# Side-chain changes in a minibinder against the toxin MazF

Target, MazF (transcriptional modulator of MazE/toxin): MVNDFYESGEVVLIAFPFSATTTRKRRPALILLDTGDEDIIVARITSQPQLSQFDIELKQWQASGLRLQSWVRVHKLATLQKNLVERRLGKLASTDWSKVQRMLKQLWE

Starting binder, 74 residues: MSEEENREFAVRVLMFAIFQQMEKRIGGDPELLEEFKEEARRLAEEREDESLQELKRALLRLMRRFAEMYRERQ

The two are predicted to dock like this:
């Protein structure tokens, strides 16, 4: 999957090095931006209920290829190498994607 | 979404990610961090006709300069 182009709003499975350990975990993530180089900017997707105002519940999680009720952590972005993407799972439903876009706009403004 | 709206969204995401990174790197000097943010916004405005890759490269260069300035102040 190296050198693929990922559309904003795609849901992917990533071997995500979130901790200081050498252990890698596979987690879903939301593609926010691919500028066409070797990196992607993603937001974490978690199945653990989150209480932050910046955590967005995905209403159509199953249609997006997720196995469990899930939340997007819009305030926790990561820039990752594309070669960490293991597979494409789907895309956010338009209503869920719109919520993410609105939250990102609010955080920046 | 129109092409212009798509670019606006992309620039917002890029700027947010870069600001988040720089807060971690130079947030110990709030004045310098704000100066970086101001320069980054100016860069994005000045280069609105450039590709996202070109803008990203310019922002990365700016990040390196400000990280160096922060280190020199330590």
């Amino acid at each position: 999957m190296v050198n693929d182009f990922y559309e904003s709003g795609e849901v992917v499975l990533i071997a995500f090095p979130f901790s200081a350990t050498t252990t890698r975990k596979r987690r879903p993530a939301l593609i926010l931006l691919d500028t066409g180089d070797e990196d992607i900017i993603v937001a974490r997707i978690t199945s653990q209920p989150q209480l932050s105002q910046f955590d967005i519940e995905l209403k159509q999680w199953q249609a997006s290829g997720l196995r469990l009720q899930s939340w997007v952590r819009v305030h926790k972005l990561a820039t990752l190498q594309k070669n960490l993407v293991e597979r494409r799972l789907g895309k956010l439903a338009s209503t869920d994607w719109s919520k993410v876009q609105r939250m990102l706009k609010q955080l920046w403004e | 979404m129109s092409e212009e709206e798509n670019r606006e969204f992309a620039v917002r995401v890029l700027m947010f990610a870069i600001f988040q990174q720089m807060e971690k790197r130079i947030g110990g000097d709030p004045e310098l961090l704000e100066e970086f943010k101001e320069e980054a916004r100016r860069l994005a405005e000045e280069r609105e006709d450039e590709s996202l890759q070109e803008l990203k490269r310019a922002l990365l260069r700016l990040m390196r300069r400000f990280a160096e300035m922060y280190r020199e102040r330590q």

The binder's first helix lay across a hydrophobic surface formed by target L32, L33 and I41 on strands, L77 on a loop, and the helical residues W97, Q101, L104 and W108. Its third helix met a polar patch around target T35, D37 and D39. All structures and binding outcomes here were computed, and none was measured experimentally. Each design was made from the current lead, initially the starting binder.

## 1. Positions 9, 13 and 17

The changes were F to Y at position 9, V to W at 13 and A to F at 17. Binder F9 had rested on target W97, Q101 and L104, V13 on target L32, L33 and I41, and A17 on target I41.

Together they greatly worsened predicted binding, and the binder could not be placed reliably. Three larger side chains may have overfilled a closely fitting face.

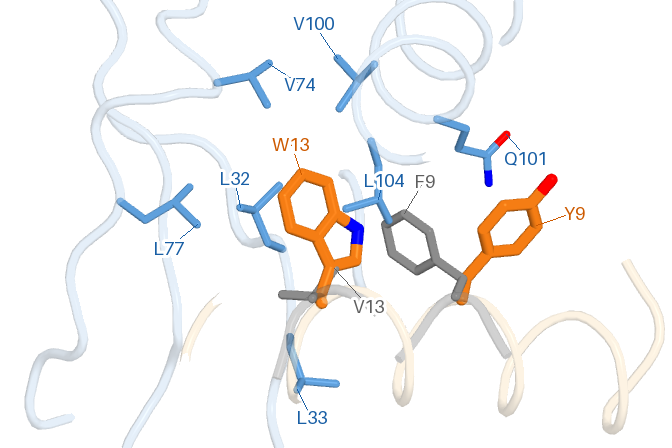
V to W at 13 and F to Y at 9, with old side chains gray, new ones orange, and target residues including L32, L33 and L104 blue. Throughout, dashed lines are the polar contacts of just the one model drawn; the description keeps to bonds found in a majority of the models.

## 2. Position 9

The single change was F to W at position 9, where the ring had touched target W97, Q101 and L104.

Under this change, predicted affinity hardly moved, and F9 was kept. Binder W9 retained those partners, packed on target L32, and hydrogen-bonded to target S8 and the L32 backbone. Binder F16 also reached target L104 and L107. There was apparently room for a larger ring, but the added contacts brought no clear benefit.

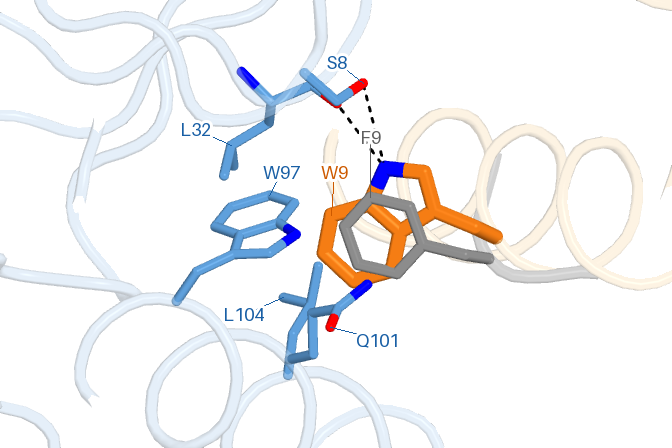
F to W at 9, beside target S8, L32, W97, Q101 and L104.

## 3. Positions 25, 49 and 67

This design combined R to E at position 25 in the first helix, D to G at 49 in a loop, and A to L at 67 in the third helix. None had touched the target consistently.

Introducing them produced no real shift in predicted binding, and they were not kept. The new residues also lacked lasting contacts, which probably explained the tolerance. Binder Q21 lost its hydrogen bond to target T79 without evident cost.

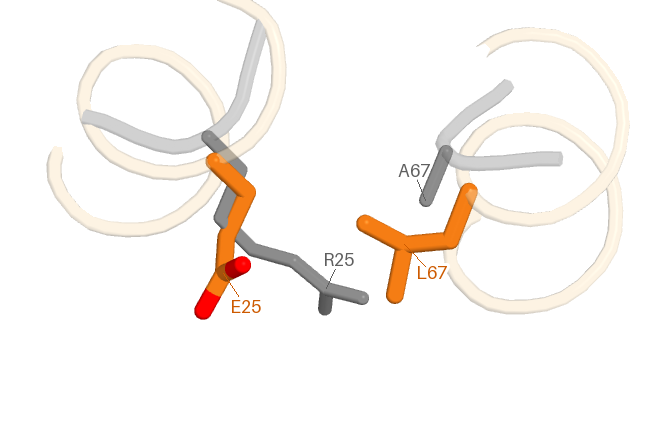
R to E at 25 and A to L at 67, with no target residue near enough to draw.

## 4. Positions 1, 15 and 56

The changes were M to R at position 1, M to D at 15 and K to T at 56. Binder M1 had grazed target Q101, and binder M15 had no regular partner. Binder K56 had packed on target T35 and formed salt bridges with D37 and D39.

Predicted affinity fell sharply, and no dependable pose emerged. Threonine could not replace the salt bridges, a plausible cause, although the other changes may have contributed.

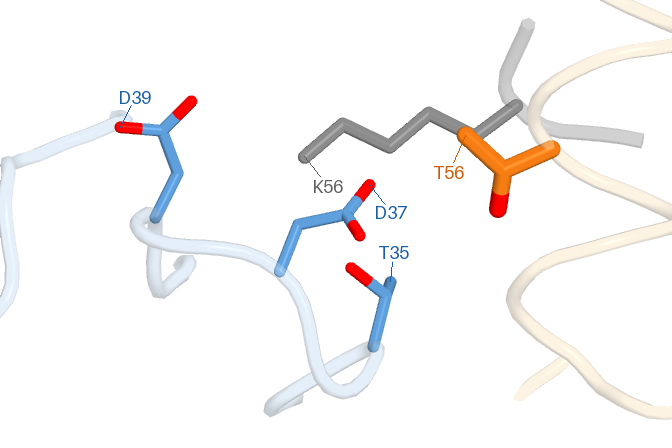
K to T at 56, beside target T35, D37 and D39.

## 5. Positions 12, 21 and 53

This design carried R to N at position 12 and Q to L at both 21 and 53. Binder R12 had leaned on target W108. Binder Q21 had hydrogen-bonded to target T79, and binder Q53 to the backbone of target T35 and G36.

It was predicted to be a better binder and became the current lead, carrying all three changes forward. Binder N12 stayed against target W108, L53 packed on target D37, and L21 had no lasting partner. Binder F16 gained target L104 and L107, while binder Q20 added a hydrogen bond to the target H75 backbone. A better-seated first helix may have outweighed the lost hydrogen bonds.

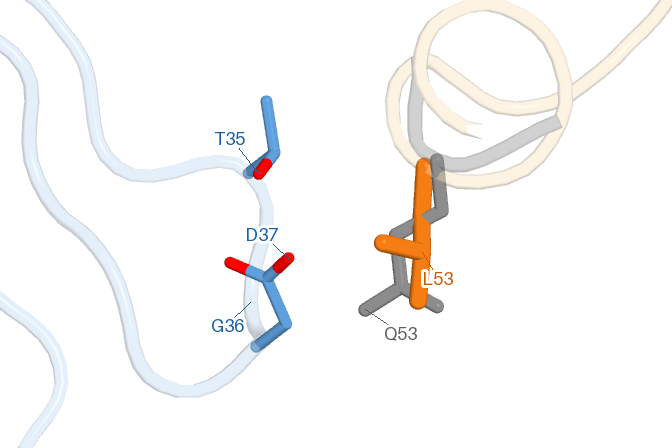
Q to L at 53, beside target T35, G36 and D37.

## 6. Positions 12, 20 and 50

The changes were N to R at position 12, Q to A at 20 and E to D at 50. Binder N12 had touched target W108, Q20 had hydrogen-bonded to the target backbone at H75 and L77, and the binder's loop residue E50 had no steady partner.

Versus the current lead, this was predicted to be the weaker binder. R12 still met target W108, but A20 and D50 made no lasting contact, and binder F16 lost target L104. Either the missing hydrogen bonds or the longer residue at 12 could have been responsible.

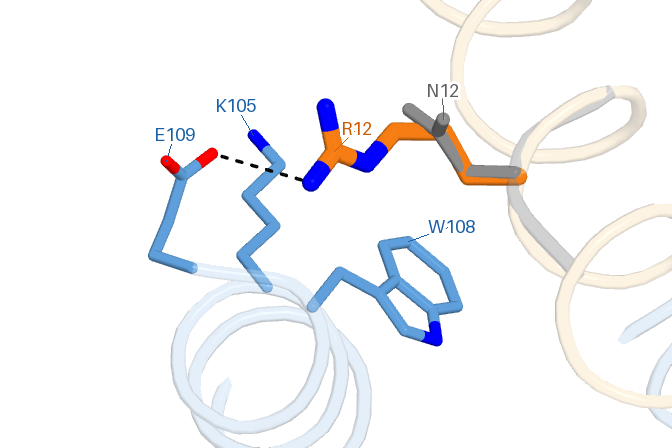
N to R at 12, beside target K105, W108 and E109.

## 7. Positions 12, 20 and 69

Here N to R at position 12 came with Q to H at 20 and M to R at 69. Binder N12 had contacted target W108, and Q20 the backbone of target H75 and L77. Binder M69, in the third helix, had no regular contact.

The combination worsened predicted binding severely. R12 remained on target W108, H20 only brushed target L77, and binder F16 again lost target L104. Histidine's ring probably could not reproduce the amide's hydrogen-bond geometry, though its share of the loss was not isolated.

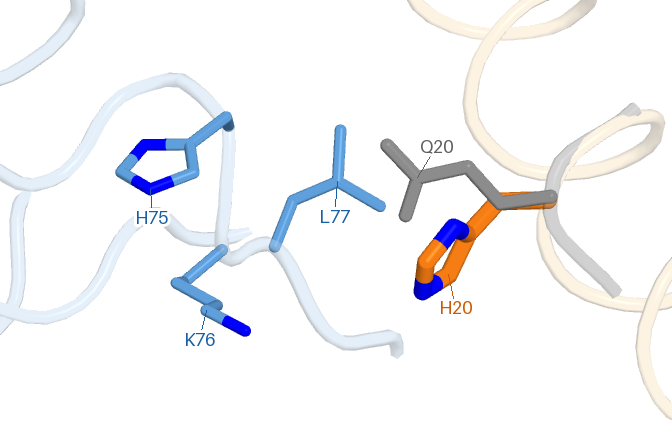
Q to H at 20, beside target H75, K76 and L77.

## 8. Positions 1, 9 and 16

The changes were M to K at position 1, F to Y at 9 and F to R at 16. M1 had skimmed target Q101, F9 had covered target W97, Q101, L104 and W108, and F16 had sat among target L77, L104, L107 and W108.

Under these changes, modelled affinity moved far downward, and the binder's placement became uncertain. A likely contributor was the cost of burying arginine's charge among hydrophobic side chains.

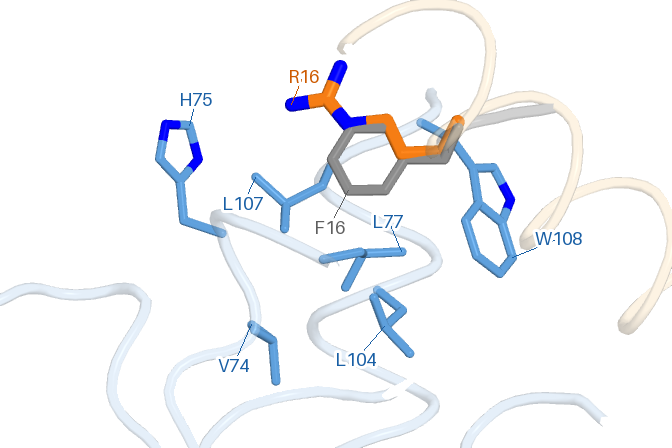
F to R at 16, overlaid on the earlier design's pose, near target L77, L104, L107 and W108.

## 9. Positions 1, 16 and 53

This design combined M to F at position 1, F to T at 16 and L to K at 53. M1 had grazed target Q101, F16 had filled the target's leucine-lined pocket beside W108, and L53 had rested on target D37.

Introducing them brought a large decline in predicted binding. F1 packed on target Q101 and K105, while K53 only skimmed the target loop from T35 to D37. T16 touched target L77 and hydrogen-bonded to W108 but missed L104 and L107, suggesting an underfilled pocket.

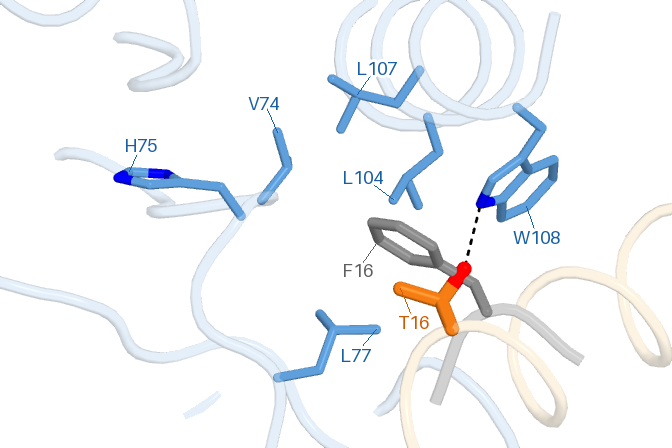
F to T at 16, near target L77, L104, L107 and W108.

## 10. Position 12

N to R at position 12 was made alone, replacing the asparagine that lay against target W108.

Predicted affinity went down. R12 still touched that tryptophan, but binder V13 lost target W108 and binder F16 lost target L104. Arginine therefore seemed to disturb its neighbours' packing. This suggested that N12 had contributed to the gain in design 5, and R12 to the losses in designs 6 and 7.

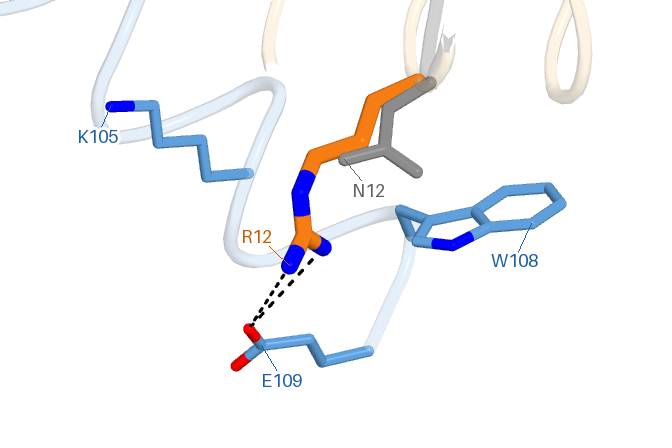
N to R at 12, with target K105, W108 and E109.

## 11. Position 52

The change was L to P at position 52, a third-helix residue that had only brushed target L33 and T35.

The prediction marked this as probably neutral, and L52 was kept. P52 grazed target T35, and binder L53 gained packing on the same threonine. Proline often disrupts helices, but may have been tolerated this close to the start of one.

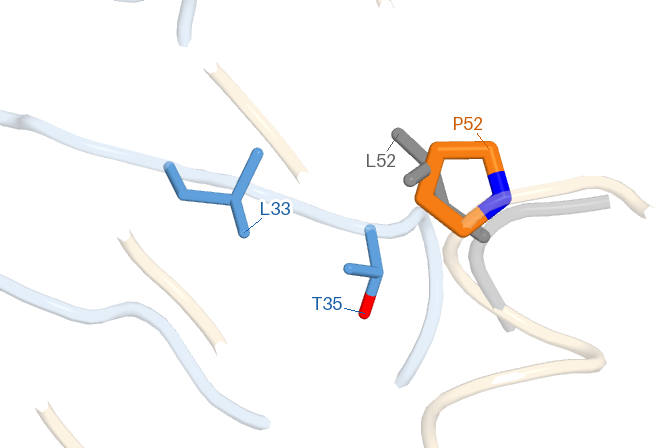
L to P at 52, beside target L33 and T35.

## 12. Positions 16, 52 and 53

The changes were F to N at position 16, L to R at 52 and L to G at 53. F16 had contacted target L77, L104, L107 and W108, L52 had skimmed target L33 and T35, and L53 had met target D37.

Versus the current lead, this was predicted to be a far weaker binder. N16 kept target L104 and W108 and hydrogen-bonded to the L104 backbone, but lost the other leucines. R52 packed on target L33 and bonded to the D34 backbone, while G53 had no lasting contact. Target W108 exchanged binder F9 and V13 for M15 and F19. The new hydrogen bonds apparently could not repay the lost packing, and glycine may have loosened the third helix.

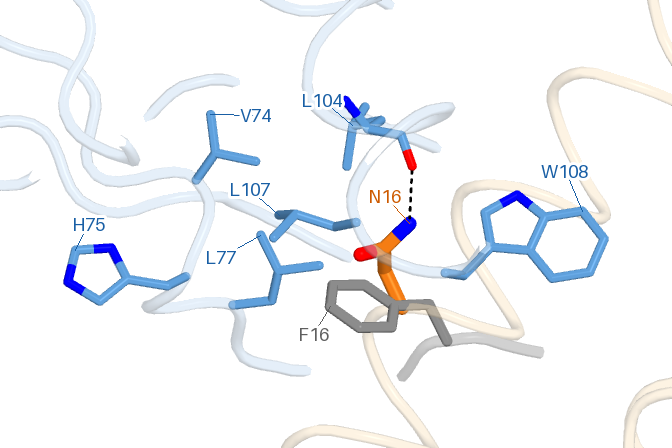
F to N at 16, near target L77, L104, L107 and W108.

## 13. Position 20

Q to M at position 20 replaced the amide that had hydrogen-bonded to the backbone of target H75 and L77.

This change worsened predicted binding. Binder M20 made only glancing contact with those residues. Since methionine is similar in length to glutamine, the loss pointed to the value of the hydrogen bonds themselves.

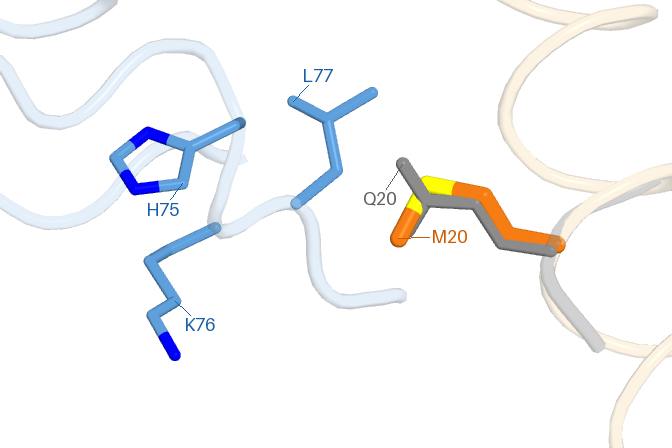
Q to M at 20, beside target H75, K76 and L77.

## 14. Position 13

The change was V to R at position 13, where valine had nestled against target L32, L33, I41 and W108.

Under it, predicted affinity dropped steeply, and no trustworthy pose remained. A long, charged side chain probably could not fit this snug hydrophobic site. Crowding would also be consistent with design 1, which placed tryptophan here.

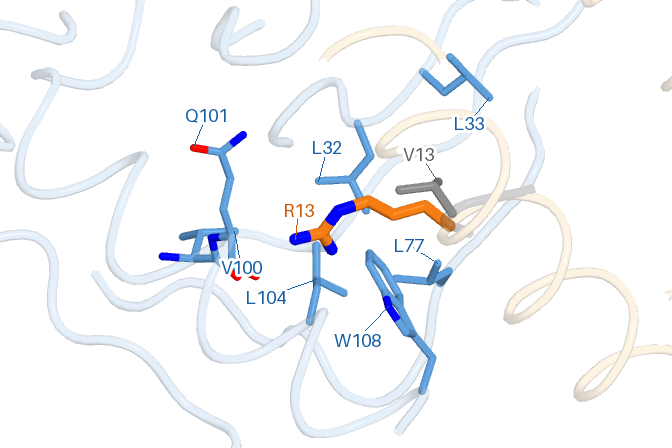
V to R at 13, overlaid on the earlier design's pose, near target L32, L33, L104 and W108.

## 15. Position 56

K to I at position 56 replaced a lysine that had hydrogen-bonded to target T35 and formed salt bridges with target D37 and D39.

Introducing isoleucine gave a large decline in predicted binding and left the pose unresolved. The acidic pair seemed to need a positive partner, a reading that also fitted the threonine in design 4.

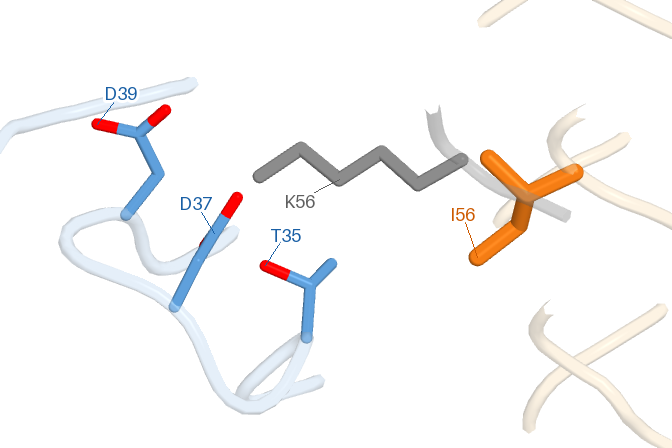
K to I at 56, beside target T35, D37 and D39.

## 16. Position 16

The change was F to M at position 16, where the ring had packed among target L77, L104, L107 and W108.

Predicted affinity went up, and this design became the current lead. M16 kept all four partners. Target W108 lost contact with binder F9 and V13 but gained a hydrogen bond from binder N12 and packing from binder M15 and F19. Flexible methionine probably filled the hydrophobic pocket, as the polar replacements could not, while letting the helix settle around the tryptophan.

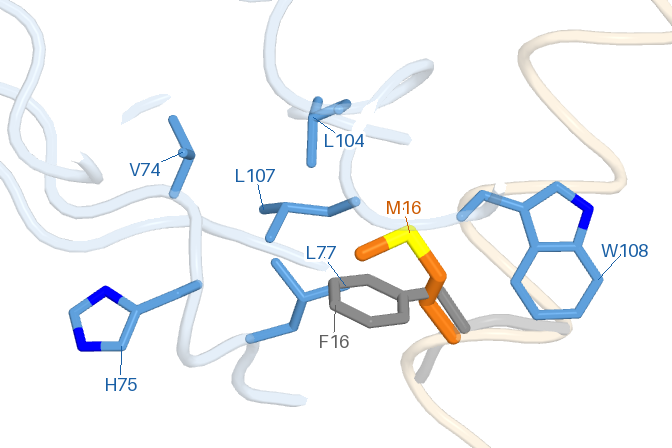
F to M at 16, near target L77, L104, L107 and W108.

## 17. Positions 12, 15 and 16

The changes were N to R at position 12, M to Y at 15 and M to F at 16. All three old residues had touched target W108, N12 with a hydrogen bond, and M16 had also met target L77, L104 and L107.

The prediction marked this as a much worse binder. R12 packed on target K105 and W108, and Y15 on target W108. F16 touched target H75, L77 and L107 but missed L104 and W108, and binder Q20 lost its bond to target H75. Three bulkier residues may together have displaced the helix.

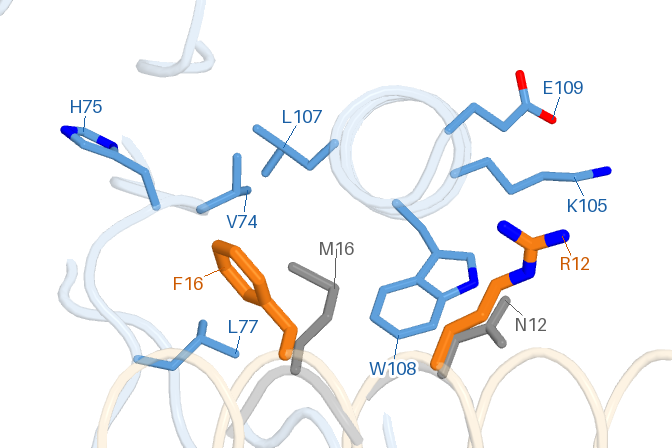
M to F at 16 and N to R at 12, near target H75, L77, K105, L107 and W108.

## 18. Positions 52, 53 and 56

This design carried L to I at position 52, L to P at 53 and K to R at 56. L52 had grazed target L33 and T35, L53 had packed on target D37, and K56 had engaged target T35, D37 and D39.

Versus the current lead, it was predicted to bind more weakly. I52 remained peripheral, and P53 only brushed target T35 and G36. R56 preserved both salt bridges but lacked the hydrogen bond to target T35. That missing bond or the lost packing at 53 may have explained the decline.

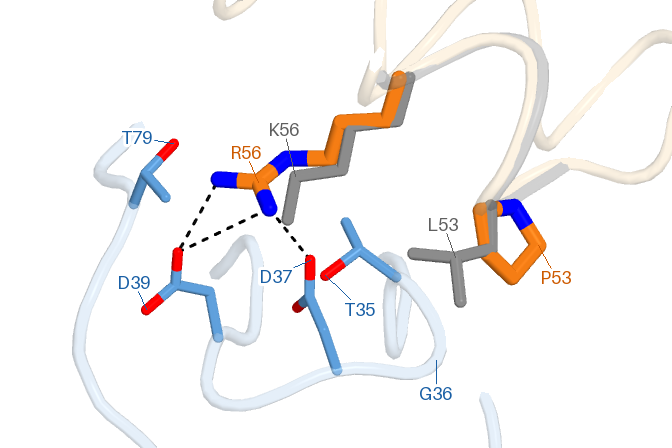
K to R at 56 and L to P at 53, near target T35, G36, D37 and D39.

## The final design and what the target favored

Design 16 was the best overall and was predicted to bind far better than the start. It carried R to N at position 12, F to M at 16, and Q to L at 21 and 53.

Final binder: MSEEENREFAVNVLMMAIFQLMEKRIGGDPELLEEFKEEARRLAEEREDESLLELKRALLRLMRRFAEMYRERQ

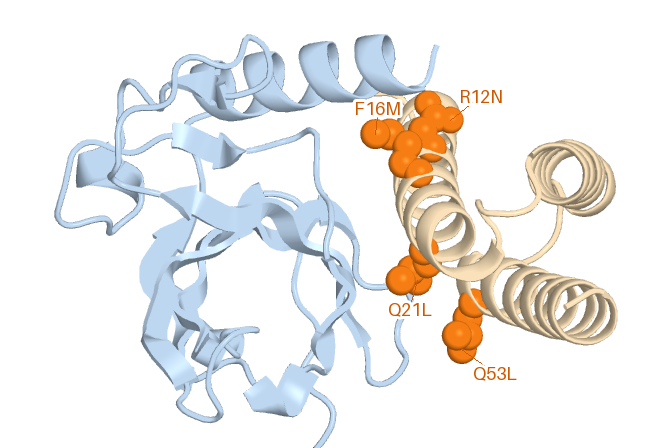
The whole final complex, with the target pale blue, the binder pale orange, and side chains that differ from the start as orange spheres.

The predictions favored a closely fitted hydrophobic face on the binder's first helix. This meant F or W at 9 against target W97 and L104, compact residues like V13 and A17 over the target's strands, and methionine ahead of phenylalanine at 16 among target L77, L104, L107 and W108. Asparagine was preferred to arginine at 12, where it joined binder M15 and F19 around target W108.

They also favored two polar anchors: glutamine at 20 for the backbone of target H75 and L77, and lysine at 56 for target T35, D37 and D39. The leucines at 21 and 53 were never tested alone, so their value remained uncertain. The predictions argued against arginine at 12 or 13, losing the amide at 20 and removing the charge at 56. Polar or charged residues at 16 and several bulky additions on one face also looked unfavorable, though that evidence came from combined changes.